Tuning an antibody against ferrous iron transport protein A

The target is ferrous iron transport protein A from Clostridia: MRHIEKECTLNRLANGESGVVERIELTGRTKRRLIEMGITPGTQVYVRKRAPLGDPIEIMLRGYTLTIRGEDAMHIHVKGGDR

The starting antibody Fv, numbered sequentially along its heavy (H:) and light (L:) chains, is: VH: EVQLVQSGAEVKKPGASVKVSCKASGYTSDEYQIYWVRQAPGQGLEWIGEILPLLGKTNFNEKFKSRATLTVDTSTSTAYLELSSLRSEDTAVYYCARGSVFEYWGQGTLVTVSS VL: DIQMTQSPSSLSASVGDRVTITCKASQNIFNLLAWFQQKPGKAPKGLIRSAKTLQSGVPSRFSGSGSGTDFTLTISSLQPEDFATYYCQQNANLPLTFGQGTKVEIK

Computed backbone of the complex, before any changes:
Amino acid sequence: MRHIEKECTLNRLANGESGVVERIELTGRTKRRLIEMGITPGTQVYVRKRAPLGDPIEIMLRGYTLTIRGEDAMHIHVKGGDR
Amino acid sequence: EVQLVQSGAEVKKPGASVKVSCKASGYTSDEYQIYWVRQAPGQGLEWIGEILPLLGKTNFNEKFKSRATLTVDTSTSTAYLELSSLRSEDTAVYYCARGSVFEYWGQGTLVTVSS
Amino acid sequence: DIQMTQSPSSLSASVGDRVTITCKASQNIFNLLAWFQQKPGKAPKGLIRSAKTLQSGVPSRFSGSGSGTDFTLTISSLQPEDFATYYCQQNANLPLTFGQGTKVEIK
């Protein structure tokens, strides 16, 4: 058994790591906005960098670059910590 | 478990339109993006675009943007690609896929454009 | 658009051979590179995501390496069922683009 993919939240991925979104544990307008930005189950996300204070987080997904707040990222569950 | 089943082969004349369906079955959700890719005979793969069923939001390869329409019917879990103003170079196998790393693919739909 | 260039376009190899396919991106795509296998008359099948991560159910003889612009798919010991065309694909920028393919033929 080589590797078991670990689940974590998006805010815990290091710069240069990627994961696949498994679920979003948010509701209402915030969840809807994240989905509209393309943060959907089955989507690969890659963490490019963080602002000096660690927030916001710049990510790449589906050919886009966008920023996300750490407080939103902590509710986005991802599978895998790929480098 | 997830299966994407596409509509059957089509033969069209130049200038016509074609509509290809992609029905998802098994473990599904309207939060998953559906992608469309084509492959001309003996050629490589070309990304056409994507749709998010929940919101109906689409993104297109600019090459197809003026001629392609992506829609979904969430009640039947079926996505559709419509391509208009067909030309002979549109002859290809058209695929739907799910997941941004293309984990699940339909079986393909051959569209032949000939006079 | 990001151009993906594969080498070689085709190759012939024997069962048990080590096969290496390269993919070069026209600009930095970080590790946002996937590999696909396609057999005649079939839809493509995902092999590798994020340059190096094997997809579920993919045999361990497949491996990926590289980052930035230069990427490699390796089959450590070619099997009869590996006769196929292999494609790389970038998802760093829209439009998503594929390499032109590498056809692997069994001698």

All structures and binding effects here come from computer prediction, not from laboratory measurement.

Problem: With the starting design as the reference, what does L:Leu32His do in CDR-L1?

Solution: It ranks far worse. The leucine rests against the target's Tyr46 and Met60 (target residues carry no prefix), while the histidine variant cannot be placed reliably. A polar ring probably suits this greasy patch poorly.

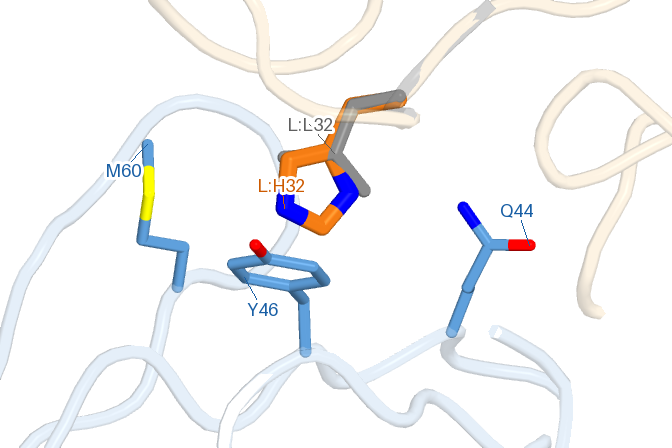
L:Leu32His overlaid on the reference pose near Gln44, Tyr46 and Met60, with the old side chain gray, the new orange and target residues blue. Only one of the repeated predictions is pictured each time, with dashes for its possible hydrogen bonds; the text follows the consensus of the predictions, so the two can differ.

Problem: How do H:Gln33Tyr in CDR-H1 and H:Leu55Lys in CDR-H2 fare together?

Solution: The variant is predicted to bind far better and becomes the reference. The glutamine touched only Arg62; tyrosine also reaches Thr40 and adds a hydrogen bond to Arg62. The lysine trades contact with Ile35 for a salt bridge to Glu36. Either swap could contribute.

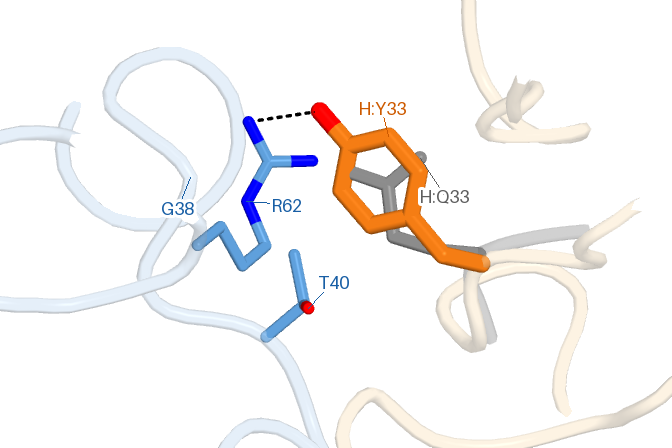
H:Gln33Tyr beside Gly38, Thr40 and Arg62.

Problem: What happens with H:Leu52Ile in CDR-H2 plus L:Lys52Asp in CDR-L2?

Solution: This pair is predicted to be strongly deleterious, leaving the binding mode uncertain. H:Leu52 lay against Thr40, where isoleucine's earlier branch may fit badly. L:Lys52 had no lasting target contact, but its charge reversal cannot be cleared of blame.

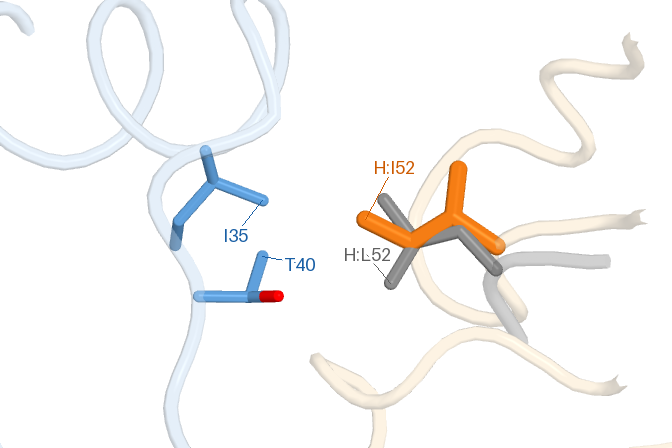
H:Leu52Ile near Ile35 and Thr40.

Problem: What is the effect of H:Ser100Asp in CDR-H3?

Solution: It ranks worse. Aspartate keeps serine's hydrogen bonds to the Gly42 and Gln44 backbone, adds packing with Thr43 and Gln44, and forms a salt bridge with Arg62. Those apparent gains do not explain the drop.

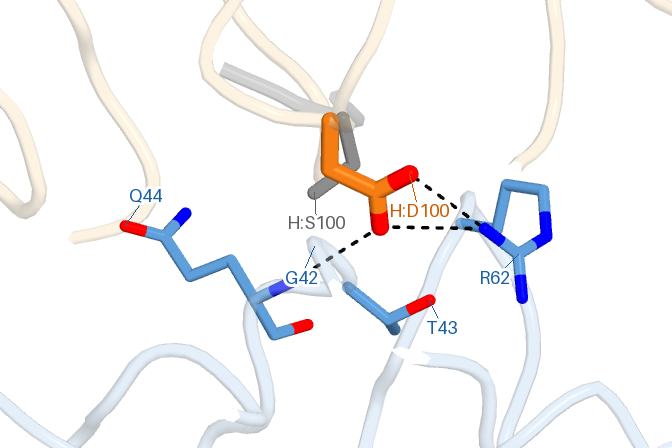
H:Ser100Asp with Gly42, Thr43, Gln44 and Arg62.

Problem: What about H:Lys55Arg combined with L:Phe30Ile in CDR-L1 and L:Asn91Leu and L:Leu94Ile in CDR-L3?

Solution: A much weaker binder is expected, and no dependable complex emerges. L:Phe30 covered Tyr46, Arg48 and Met60, a span isoleucine may struggle to match. However, the other swaps alter the Glu36 salt bridge partner and residues beside Gly63, so the cause is unresolved.

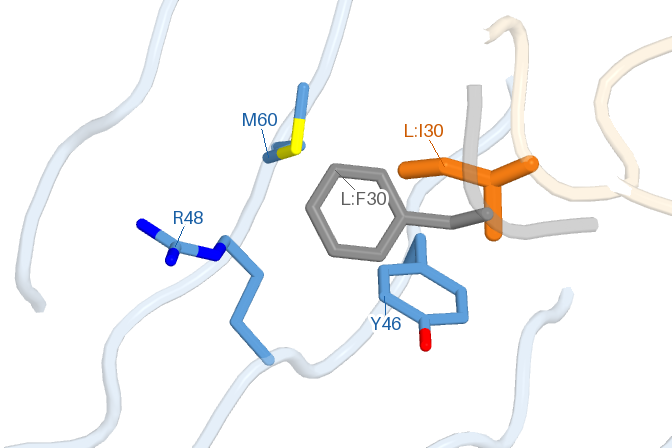
L:Phe30Ile against Tyr46, Arg48 and Met60.

Problem: How does the design respond to H:Tyr32Ser, H:Val101Leu, L:Thr53Lys and L:Ala92Tyr?

Solution: It ranks far worse, with no trustworthy placement. Serine removes a ring that lay on Pro41 and Gly42, and lysine replaces a threonine hydrogen-bonded to Asp82. The other swaps add bulk near Gln44 and Met60. Any of these might be responsible.

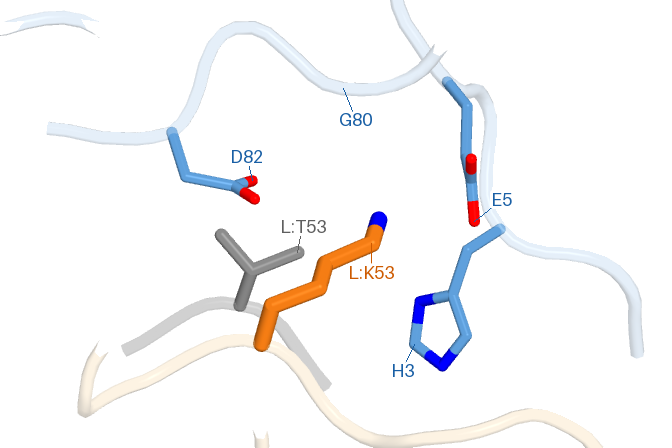
L:Thr53Lys near His3, Glu5, Gly80 and Asp82.

Problem: What follows from H:Lys55Leu, H:Ser100Asp, L:Leu33Phe and L:Lys52Ser together?

Solution: The combination is predicted to be beneficial and becomes the reference. The restored H:Leu55 gives up the Glu36 salt bridge and regains Ile35. H:Asp100 now sits against Val20 and Gly42 and pairs with Lys79. L:Phe33 makes no consistent target contact, and L:Ser52 only grazes Arg83. Since the aspartate ranked worse alone, its surroundings may matter, but no single swap earns the credit.

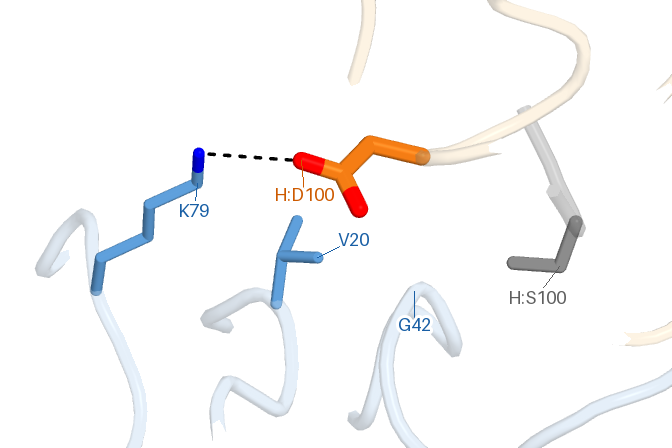
H:Ser100Asp near Val20, Gly42 and Lys79, with the old binder overlaid on the new pose.

Problem: What does the reversion H:Tyr33Gln do?

Solution: Predicted binding is far worse. Glutamine still touches Arg62 but loses Thr40, and neighboring H:Tyr35 loses its hydrogen bond to Arg62. This isolated swap suggests that the ring spanning these target loop residues drove much of the earlier gain.

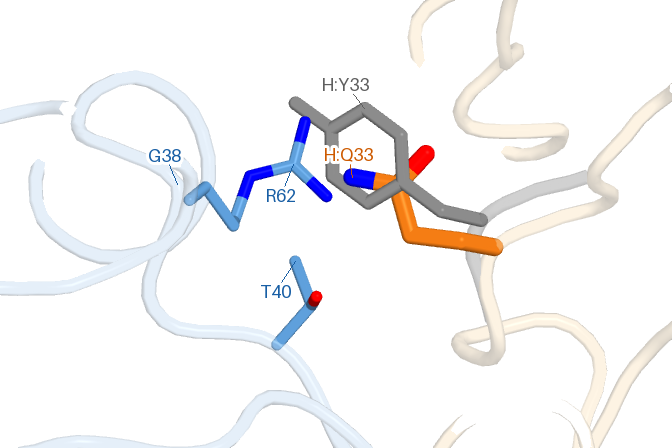
H:Tyr33Gln beside Gly38, Thr40 and Arg62.

Problem: And H:Tyr33His?

Solution: It ranks worse, though less severely than glutamine. Histidine keeps the packing on Thr40 and Arg62 and hydrogen-bonds to both, while light-chain contacts with Asp82 disappear. Ring size may matter more here than extra hydrogen bonds.

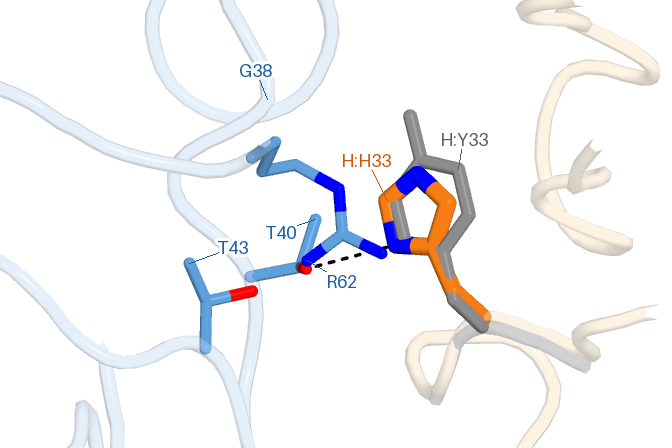
H:Tyr33His with Gly38, Thr40, Thr43 and Arg62.

Problem: How does L:Phe30Ile fare alone?

Solution: The variant is expected to be a much weaker binder. Isoleucine retains Tyr46 and Met60 but no longer reaches Arg48. A flat aromatic face can lie along arginine, which probably gives phenylalanine its advantage.

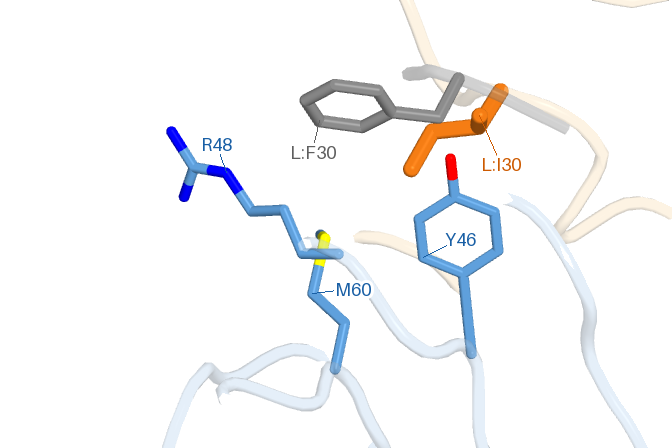
L:Phe30Ile next to Tyr46, Arg48 and Met60.

Problem: What comes of H:Tyr32His, H:Tyr33Glu, H:Lys57Ser and L:Asn31Tyr?

Solution: They rank far worse, and the pose becomes unreliable. The tyrosines covering Thr40, Pro41, Gly42 and Arg62 are gone, and the residues touching Glu36 and Tyr46 change too. Losing H:Tyr33 is a plausible cause, even though glutamate could in principle pair with Arg62.

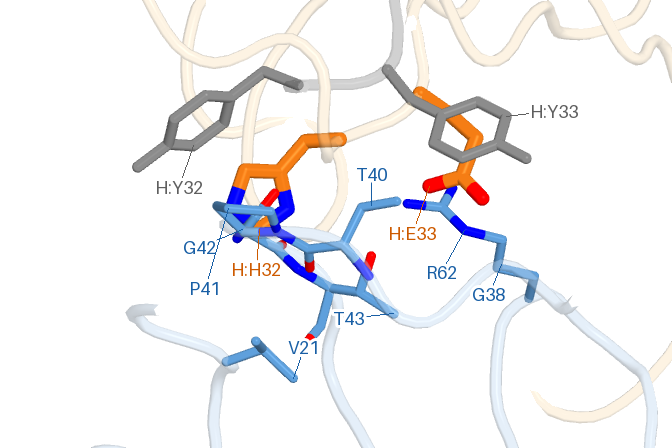
H:Tyr33Glu and H:Tyr32His overlaid on the reference pose near Thr40, Pro41, Gly42 and Arg62.

Problem: What does L:Leu32Ile change?

Solution: It is predicted to bind better and becomes the reference. Isoleucine touches Tyr46 and Met60 just as leucine did, so a subtler fit may be involved. Elsewhere, H:Glu31 gains a backbone hydrogen bond with Thr40 and H:Lys57 bonds to the Glu36 backbone, while H:Glu50 loses its Arg62 salt bridge.

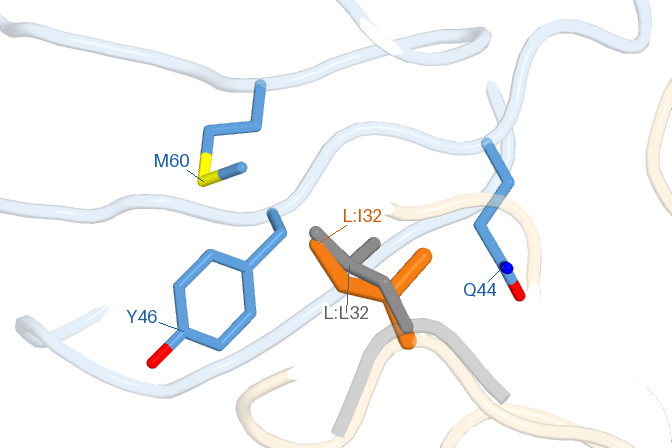
L:Leu32Ile with Gln44, Tyr46 and Met60.

Problem: How do H:Tyr33Gln, H:Val101Tyr, L:Asn31Val and L:Asn91His perform together?

Solution: The set is predicted to be strongly deleterious, with no convincing docking arrangement. It repeats the costly glutamine, puts a large ring where valine met Gln44, and replaces asparagines bonded to the Gly16 and Gly63 backbone. Their separate effects are unknown.

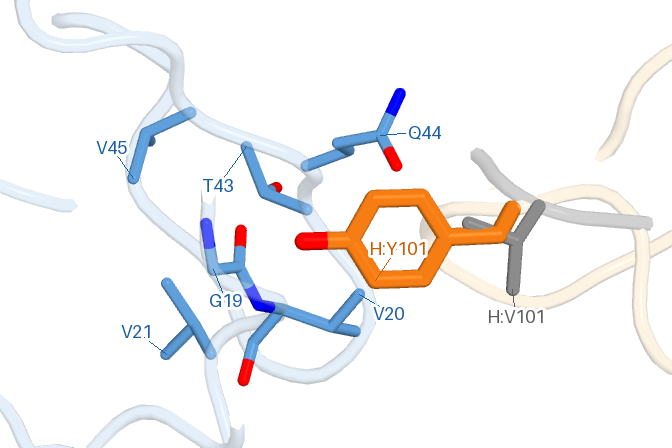
H:Val101Tyr overlaid on the reference pose near Val20, Thr43 and Gln44.

Problem: What is the effect of L:Gln55Glu in CDR-L2?

Solution: It is predicted to be neutral, and the reference stays. The glutamine had no persistent target contact. Glutamate brings a like charge near Glu5, and L:Ser50 loses its bond to Gln44, apparently at little cost.

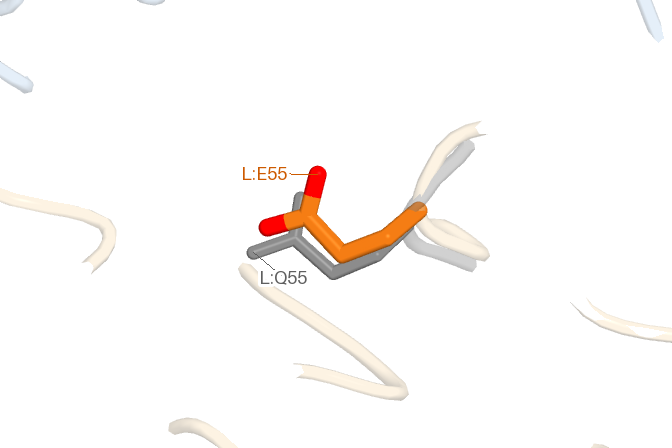
Close-up of L:Gln55Glu, with no target residue near enough to draw.

Problem: What about H:Tyr35Glu in CDR-H1 with the framework swap L:Arg49Ser?

Solution: This variant ranks worse. Either residue at H:35 only brushes Arg62. L:Arg49, however, lay against Val20 and hydrogen-bonded to the Gly80 backbone, and serine does neither. That lost reach is a likely, though not isolated, cause.

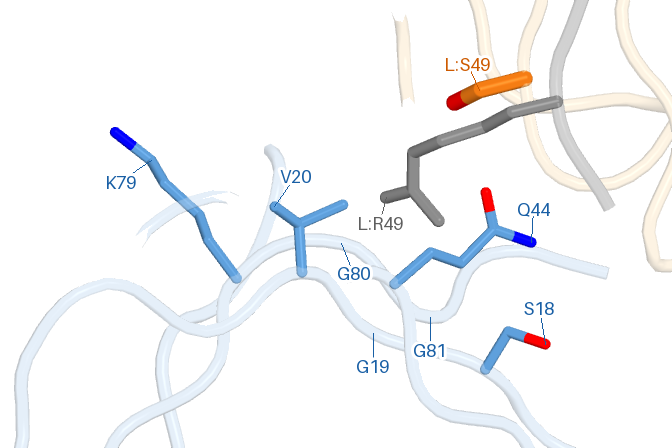
L:Arg49Ser near Val20, Gln44 and Gly80.

Problem: How do H:Asp100Thr and L:Phe30Tyr fare?

Solution: They are predicted to bind far worse. In the current reference, H:Asp100 pairs with Arg62; threonine keeps the bonds to the Gly42 and Gln44 backbone but loses that salt bridge. L:Tyr30 hydrogen-bonds to Arg48 instead of packing against it. Either change could account for the decline.

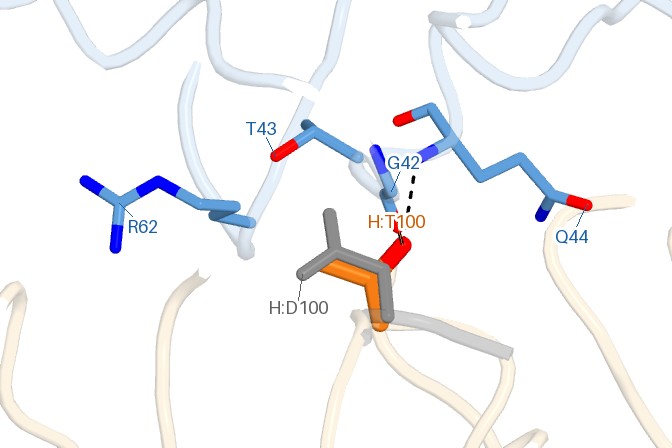
H:Asp100Thr with Gly42, Thr43, Gln44 and Arg62.

Problem: What happens with H:Tyr32Gly and H:Asp100Leu?

Solution: A far weaker binder is expected, and its position on the target is uncertain. Glycine leaves no side chain to cover Pro41 and Gly42, while leucine puts hydrocarbon in a polar spot beside Arg62. Both probably hurt.

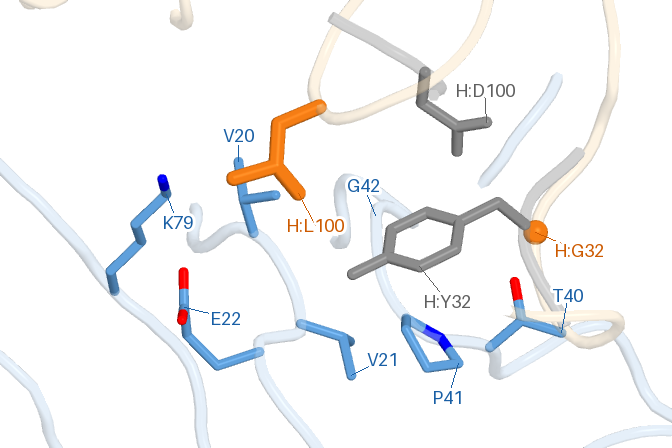
H:Asp100Leu and H:Tyr32Gly overlaid on the reference pose near Val20, Pro41, Gly42 and Lys79.

Problem: What results from H:Tyr33Asn, H:Leu55Ile, H:Asp100Ser and L:Ile32Leu?

Solution: The variant ranks far worse. H:Asn33 hydrogen-bonds to Thr40, Pro41 and Thr43 but abandons Arg62, as does H:Ser100. H:Ile55 keeps Ile35 and Glu36, L:Leu32 shifts from Met60 to Gln44, and H:Glu31 loses its salt bridge with Lys31. New hydrogen bonds seemingly fail to offset these losses.

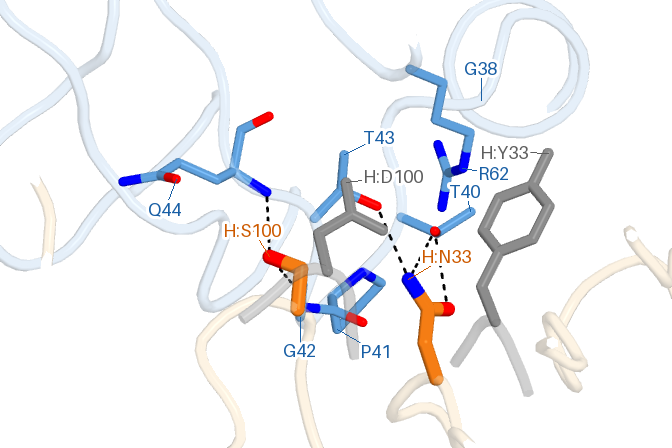
H:Asp100Ser and H:Tyr33Asn near Thr40, Pro41, Gly42, Thr43, Gln44 and Arg62.

The best design is the reference established by L:Leu32Ile, which also carries H:Gln33Tyr, H:Ser100Asp, L:Leu33Phe and L:Lys52Ser. It ranks far better than the start and has a confidently predicted interface.

Its sequence is: VH: EVQLVQSGAEVKKPGASVKVSCKASGYTSDEYYIYWVRQAPGQGLEWIGEILPLLGKTNFNEKFKSRATLTVDTSTSTAYLELSSLRSEDTAVYYCARGDVFEYWGQGTLVTVSS VL: DIQMTQSPSSLSASVGDRVTITCKASQNIFNIFAWFQQKPGKAPKGLIRSASTLQSGVPSRFSGSGSGTDFTLTISSLQPEDFATYYCQQNANLPLTFGQGTKVEIK

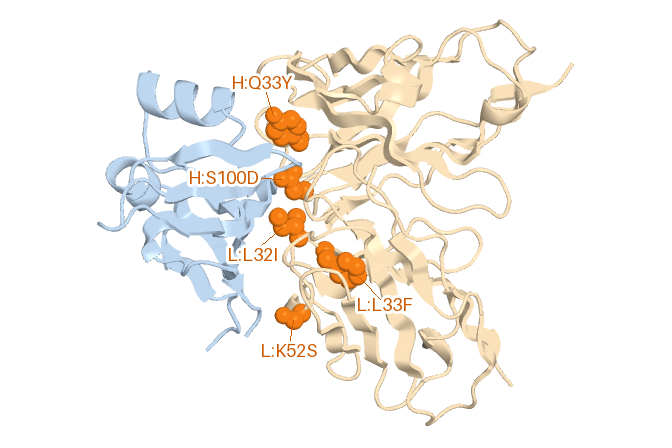
The final complex, with the target pale blue, the binder pale orange and side chains differing from the start as orange spheres.

The predictions most clearly favor tyrosine at H:33, spanning Thr40 and Arg62, and phenylalanine at L:30, covering Tyr46, Arg48 and Met60. Beside it, L:32 wants an aliphatic side chain, preferably isoleucine. H:100 does well with a small polar residue bonded to the Gly42 and Gln44 backbone, although aspartate's value depends on context.

With less direct evidence, the predictions favor keeping H:Tyr32 over Pro41, L:Arg49 against Val20, H:Glu31 opposite Lys31, and leucines at H:52, H:54 and H:55 along Thr40 and the helix bearing Ile35. They argue against shrinking the aromatic contacts, putting histidine on the Tyr46 and Met60 patch, or assuming that an added hydrogen bond or salt bridge makes a better design.